# Nanobody design against a CTLH domain-containing protein

The target is a CTLH domain-containing protein from Acrocarpospora corrugata, possibly a single domain of it.

Target sequence: MAQDKAAEMLRNLVSFLRARSWNDSRRILDEHPELLYSAASDMLAIMIQDPQTTAMVYPGLSQAKRDPLLREHLGLLRRCREVGVGRAFAELEGR

Starting nanobody (VHH), numbered sequentially along the chain: QVQLVESGGGLVQAGGSLRLSCAASGSILSFFLIGWYRQAPGKERELVAAIFGSGSGTYYADSVKGRFTISRDNAKNTVYLQMNSLKPEDTAVYYCAAIGLDEDFDYWGQGTQVTVSS

Predicted starting complex, target first:
Amino acid sequence: MAQDKAAEMLRNLVSFLRARSWNDSRRILDEHPELLYSAASDMLAIMIQDPQTTAMVYPGLSQAKRDPLLREHLGLLRRCREVGVGRAFAELEGR
Amino acid sequence: QVQLVESGGGLVQAGGSLRLSCAASGSILSFFLIGWYRQAPGKERELVAAIFGSGSGTYYADSVKGRFTISRDNAKNTVYLQMNSLKPEDTAVYYCAAIGLDEDFDYWGQGTQVTVSS
Repeated sequence: MAQDKAAEMLRNLVSFLRARSWNDSRRILDEHPELLYSAASDMLAIMIQDPQTTAMVYPGLSQAKRDPLLREHLGLLRRCREVGVGRAFAELEGR
Repeated sequence: QVQLVESGGGLVQAGGSLRLSCAASGSILSFFLIGWYRQAPGKERELVAAIFGSGSGTYYADSVKGRFTISRDNAKNTVYLQMNSLKPEDTAVYYCAAIGLDEDFDYWGQGTQVTVSS
């Protein structure tokens, strides 16, 4: 029970990366604010550099498709920390 | 199924060093994360150091950067945590973990106590 909670942030990060819409992405960040701490974005930045790890996150996508998707999510997390979730997603929708 | 057994904990004076070992009974190379968590009395368990995927990327908590080094010996199916310049605030039970993405179960060792006296 307590051990499952310790791994929870990592699984929530993967759920955020796998969201099928930006509405779901935002919902996940609202529900799991720990994803806005630097540990989550630091882990994601490290994960991006390991193709075996990124293939586990997005099975069935080529590296060429995984890389820009992961970098977009990393940028989004960092922007959410800078300006708040609401502003960051408004900027995303204006693009 | 994987069993993880930690060793190397103990009592050490501040400024000292310890090396923790985590021997695995099965393959750990396919897990999303293999690494070390710690839990101090009255605190939540926290990730200390980790190796992702094939071992090309490592993560360290800010509180241990520059002092702790995680490594893996694939031939021995063992993960290590070299802990240098230990401080009393490093006192905790240290757990080895192998964490998957779609797992009903994560694999955790029994924990090893590290106590750093001033």

All structures and binding effects described here were computed, and none has been checked by experiment.

## F52→Y/S54→D/G100→L

The first variant made three swaps in the starting nanobody. In CDR2, F52 had rested against target M43, I46 and M47, while S54 had hydrogen-bonded to target D50. In CDR3, the backbone of G100 had bonded to target R11.

The modelled interaction became much weaker, and no reliable pose emerged. The swaps put a hydroxyl by a hydrophobic patch, an acid by another acid and a side chain in place of a glycine, but their effects could not be separated. The starting design remained the parent, meaning the best design so far and the base for the next variant.

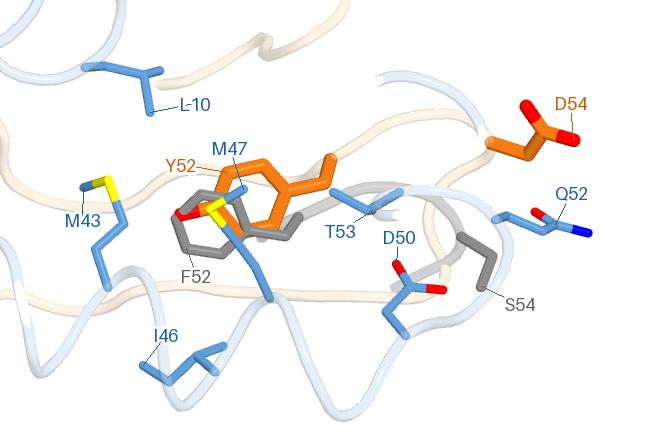
F52→Y and S54→D, with old side chains in gray, new ones in orange and target residues, including M43, I46, M47 and D50, in blue. Throughout, dashed lines are the polar contacts of just the one model drawn; the text follows the consensus of the predictions, so the two can differ.

## L33→R

Binder L33, in CDR1, had made a hydrophobic contact with L10 on a target helix. With arginine there, the variant scored far below the parent and was dropped. It could not be placed on the target with confidence, probably because a long, charged side chain is costly to bury against leucine.

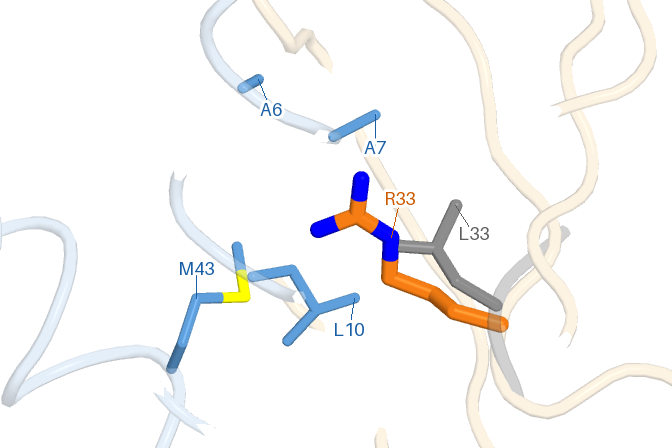
L33→R with target A6, A7, L10 and M43.

## S54→D

This variant took the swap at binder position 54 on its own. The serine had bonded through both backbone and side chain to D50, in a target loop.

The modelled interaction weakened, though less than with the triple swap, and the pose was again uncertain. Aspartate probably set its negative charge against that of target D50. The parent kept its serine.

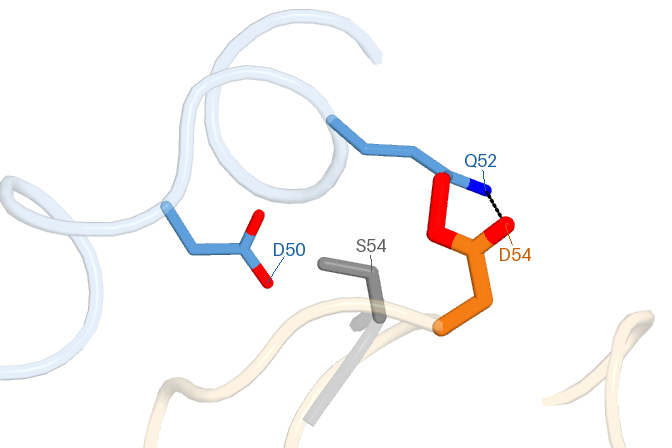
S54→D beside target D50 and Q52.

## G100→R

Binder G100 had met the target through a backbone hydrogen bond to R11. The arginine variant scored far above the starting design and became the parent.

R100 kept that bond, and the other changes lay elsewhere. The backbone of binder E103 gained a bond to target R11, binder I99 reached target L10, and binder Y59 reached target A39, while binder F32 lost touch with L10. The arginine side chain had no evident target partner, so the gain may have come from replacing a flexible glycine and steadying CDR3 in a useful shape.

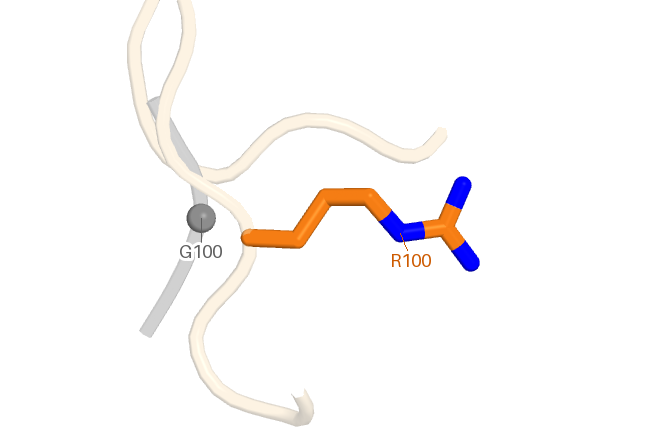
R100 in place of G100, with no target residue close enough to be drawn.

## F31→Y/L101→M/D106→E

Binder F31, in CDR1, had only grazed target M56. In CDR3, L101 had lain against target V14, M56 and V57, and D106 had formed a salt bridge with target R11.

Together these swaps made the modelled interaction much weaker, and none was kept. No dependable pose was found, so the loss could not be traced to any one of them. Each looked conservative, a reminder that similar chemistry does not guarantee a similar fit.

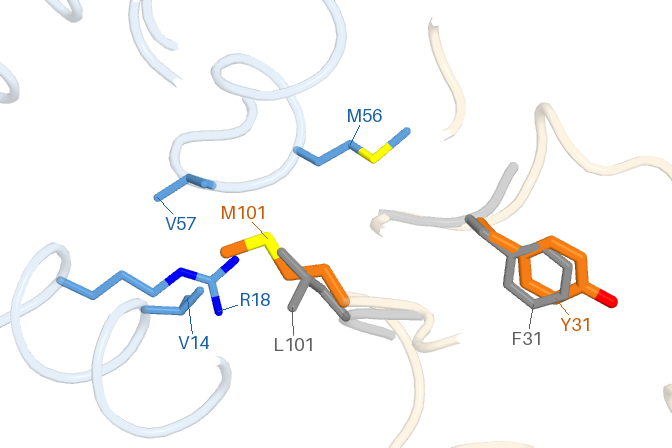
L101→M and F31→Y laid onto the parent's pose, with target V14, R18, M56 and V57.

## L101→D

Binder L101 had covered the hydrophobic patch formed by target V14, M56 and V57. The aspartate variant fell far below the parent, had no convincing pose and was discarded. Target R18 was nearby as a possible partner for an acid, but that apparently could not repay the loss of leucine's packing and the cost of a charge on a nonpolar surface.

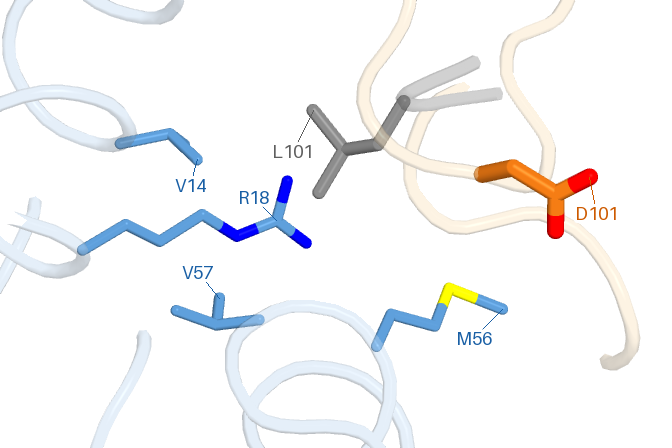
L101→D with target V14, R18, M56 and V57.

## I99→L

In the parent, I99 of CDR3 had leaned on target L10. Leucine left the modelled interaction essentially unchanged, and the parent stayed as it was. L99 touched the same target residue, suggesting that the site cared little where a hydrophobic side chain of this size branched.

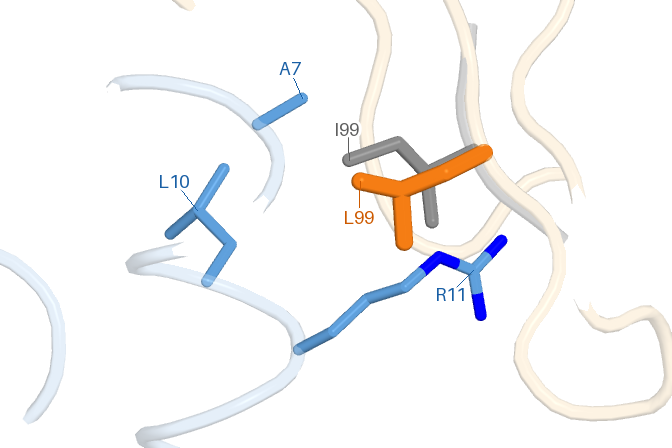
I99→L near target A7, L10 and R11.

## S56→H

Binder S56, in CDR2, had been in marginal contact with target D50. The variant scored about level with the parent and was not taken forward.

Histidine also only brushed D50, so the position seemed to have room for a ring without making use of it. Nearby, binder S54 picked up a hydrogen bond to target D50 and a contact with target Q52, with no net benefit.

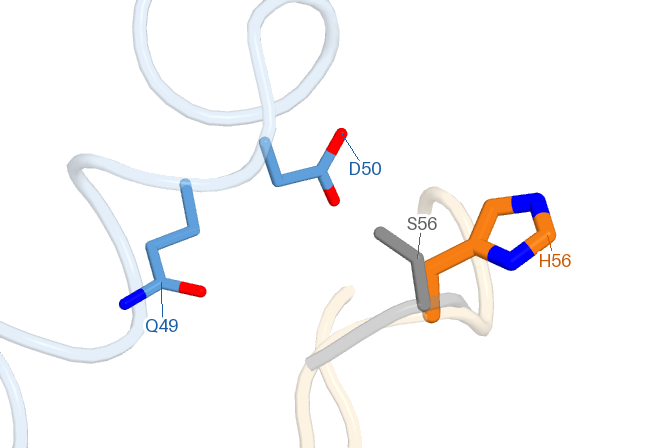
S56→H beside target Q49 and D50.

## G53→R/R100→Q/F105→Y

Binder G53, in CDR2, had scarcely touched target T53. In CDR3, R100 and F105 had each bonded to target R11 through the backbone. This combination scored far below the parent and was set aside.

Binder R53 lay against target M56, Q100 kept its bond to R11, and Y105 was left only skimming that arginine. Several contacts appeared elsewhere, including a salt bridge from binder D102 to target R18, yet they did not compensate. Losing the bond at position 105 or bringing a charge up to M56 may have hurt, but no swap was isolated.

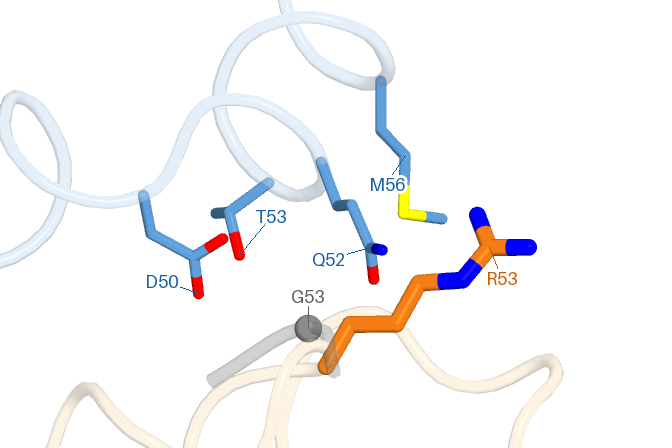
G53→R with target D50, Q52, T53 and M56.

## D106→E

Binder D106 had paired with target R11 in a salt bridge. Lengthening it to glutamate weakened the modelled interaction, so aspartate was retained.

E106 kept the bridge and also touched target A2. Binder E44 gained a salt bridge to target K5, and binder F105 packed against R11. However, the backbone bond from binder R100 to R11 disappeared, and binder Y59 left target A39 and D42. The longer acid probably held its partner in a geometry less suited to the rest of CDR3.

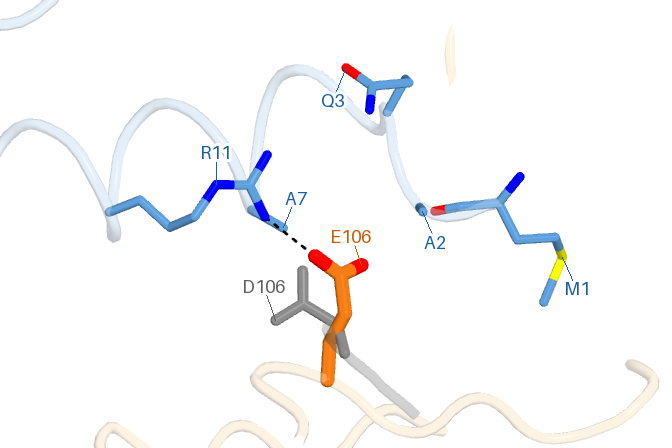
D106→E with target A2, Q3, A7 and R11.

## G57→P

Binder G57, in CDR2, had made only glancing contact with target I46 and D50. Proline scored below the parent and was not kept.

P57 packed against both residues, and binder F32 and S54 gained contacts, while binder Y59 lost target A39. These changes did not explain the decline. One possibility is that the loop needed a backbone shape, or an amide hydrogen, that proline cannot supply.

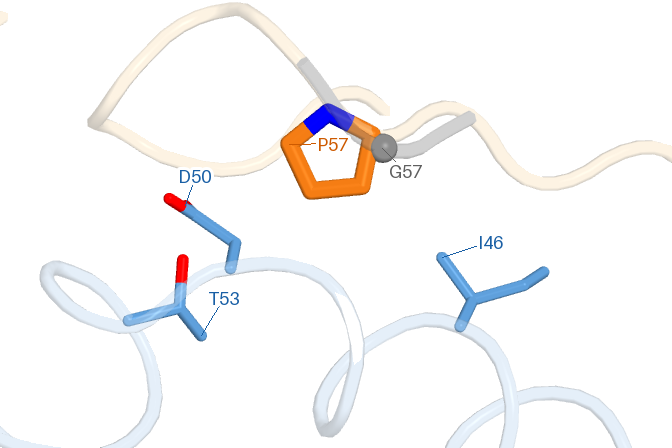
G57→P with target I46, D50 and T53.

## G57→Y

The same binder glycine, lying just off target I46 and D50, was next replaced with tyrosine. The modelled interaction got much weaker, with no trustworthy pose, and the swap was dropped. Taken with the proline variant, this suggested that the turn depended on glycine's small size or backbone freedom.

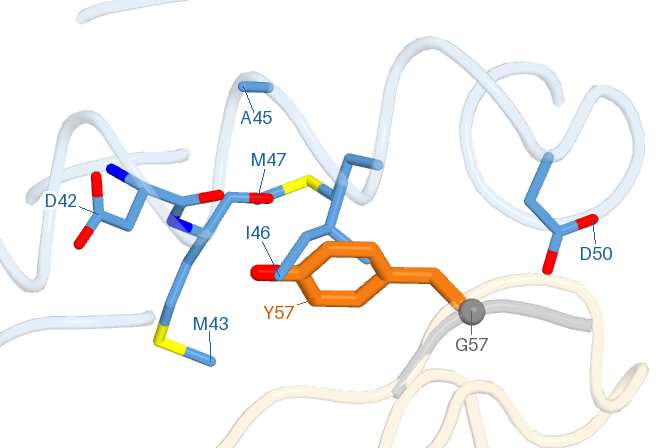
G57→Y laid onto the parent's pose, with target residues including M43, I46, M47 and D50.

## D106→Q

Here binder D106, the salt-bridge partner of target R11, became a neutral amide. The variant came in below the parent, which was left unchanged.

Q106 rested on target A7 and made no bridge, although binder D104 formed one with R11 instead. As with glutamate, the bond from binder R100 to R11 was lost, and binder I99 also left target L10. Both replacements were longer than aspartate, which suggests that length mattered here, perhaps along with charge.

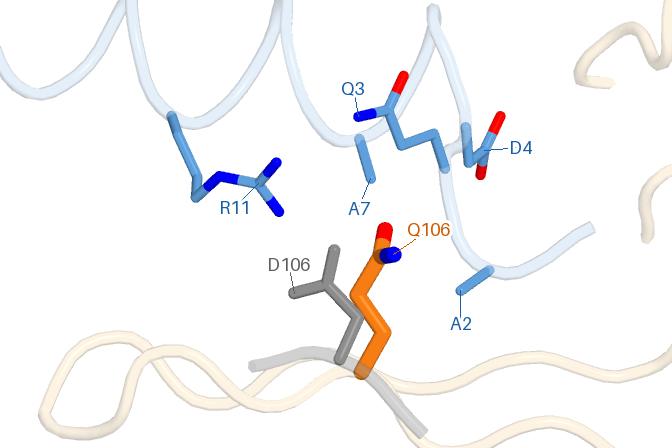
D106→Q with target A2, Q3, D4, A7 and R11.

## T58→W

Binder T58, in CDR2, had sat at the fringe of the interface, just reaching target I46. Tryptophan made the modelled interaction weaker and was not adopted.

For all its size, W58 made no closer contact with I46. Binder E44 gained a salt bridge to target K5, but the neighbouring binder Y59 lost target A39 and D42. The ring may have disturbed its own loop without adding useful packing.

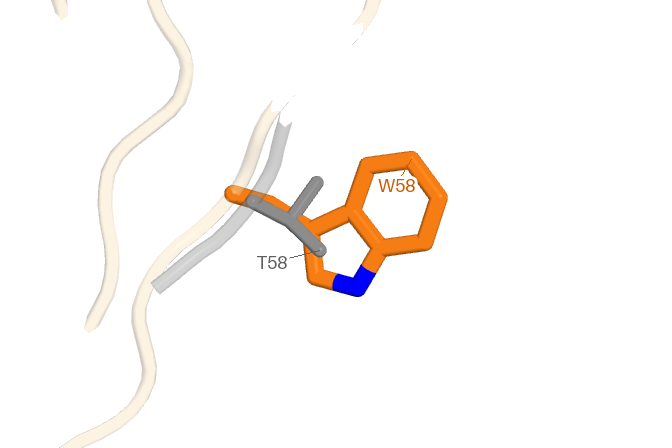
T58→W, with no target residue near enough to be drawn.

## L29→V/G53→D/S54→Y

Binder L29, in CDR1, had lightly touched target M56, and binder G53 had lightly touched target T53. Binder S54 had hydrogen-bonded to target Q52 in this parent. The variant scored far lower and was abandoned.

Neither V29 nor D53 held a consistent target contact. Y54 lay on target M56 instead of bonding to Q52, and binder F32 lost target M47. An acid and a bulky ring may have displaced CDR2 from the loop around target D50, though the share of each swap was unknown.

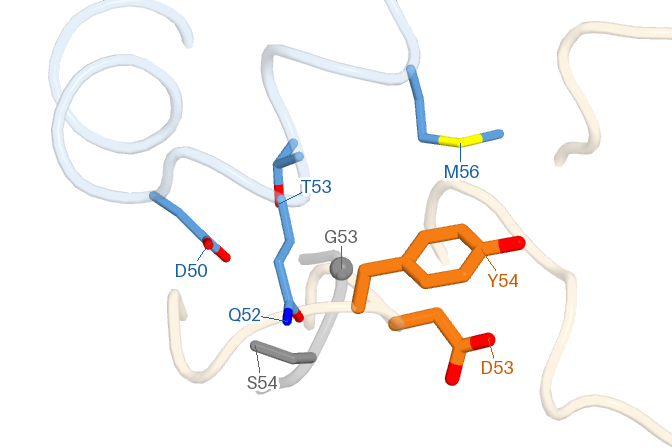
S54→Y and G53→D with target D50, Q52, T53 and M56.

## G53→A/S54→G/T58→K

All three swaps fell in CDR2. Binder G53 and T58 had only skirted target T53 and I46, respectively, while binder S54 had bonded to target Q52. The modelled interaction grew stronger, and this variant became the parent.

Binder A53 made a backbone hydrogen bond to target T53 and nestled against both T53 and M56. The backbones of binder G54 and S56 bonded to target D50, which binder F52 now touched too. K58 stayed peripheral. Binder Y37 moved from target A6 to D4, and binder Y59 lost target A39 and D42.

Small residues plausibly let the loop close around D50, with alanine's methyl filling a shallow space. Since the swaps came together, none could be credited alone.

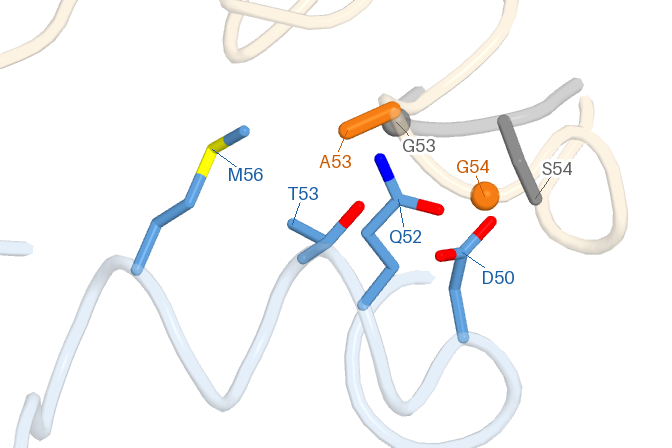
G53→A and S54→G with target D50, Q52, T53 and M56.

## I99→M

In the new parent, binder I99 had packed against target R11. Methionine scored above it and was carried forward.

M99 spanned target A7, L10 and R11, while binder L47 lost a contact with target A6. Leucine had made no difference here in the earlier parent, so methionine's longer, unbranched chain probably helped by lying along more of the helix.

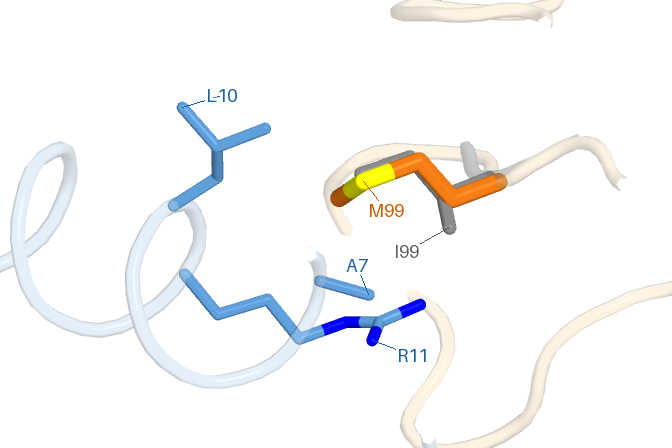
I99→M against target A7, L10 and R11.

## The resulting design

The best design carried G53→A/S54→G/T58→K/I99→M/G100→R. It scored far above the starting nanobody and had a confidently predicted interface.

Final sequence: QVQLVESGGGLVQAGGSLRLSCAASGSILSFFLIGWYRQAPGKERELVAAIFAGGSGKYYADSVKGRFTISRDNAKNTVYLQMNSLKPEDTAVYYCAAMRLDEDFDYWGQGTQVTVSS

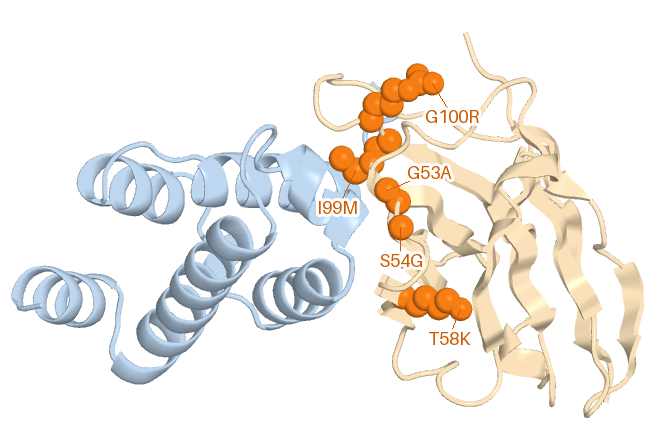
The whole final complex, with the target in pale blue, the binder in pale orange and side chains that differ from the start as orange spheres.

## What the predictions favor

The models favored hydrophobic side chains over the target's nonpolar helical faces. Binder F32 covered target V14, M47, T53, M56 and V57, with binder L101 sharing V14 and M56. Binder F52 and Y59 covered target M43 and I46, and a flexible methionine at binder position 99 suited target A7, L10 and R11.

Two charged target residues anchored the polar contacts. R11 took backbone bonds from binder R100, E103 and F105 and a salt bridge from binder D106, where the short acid was preferred. Arginine did much better than glycine at position 100, possibly by shaping the loop. Target D50 was best served by a compact CDR2, with alanine at 53 and backbone bonds from G54, G55, S56 and G57. Framework residues Y37 and W108 added contacts with target D4.

The predictions argued against charges at hydrophobic binder positions 33 and 101, an acid at 54 facing target D50, proline or tyrosine at 57, tryptophan at 58 and longer side chains at 106.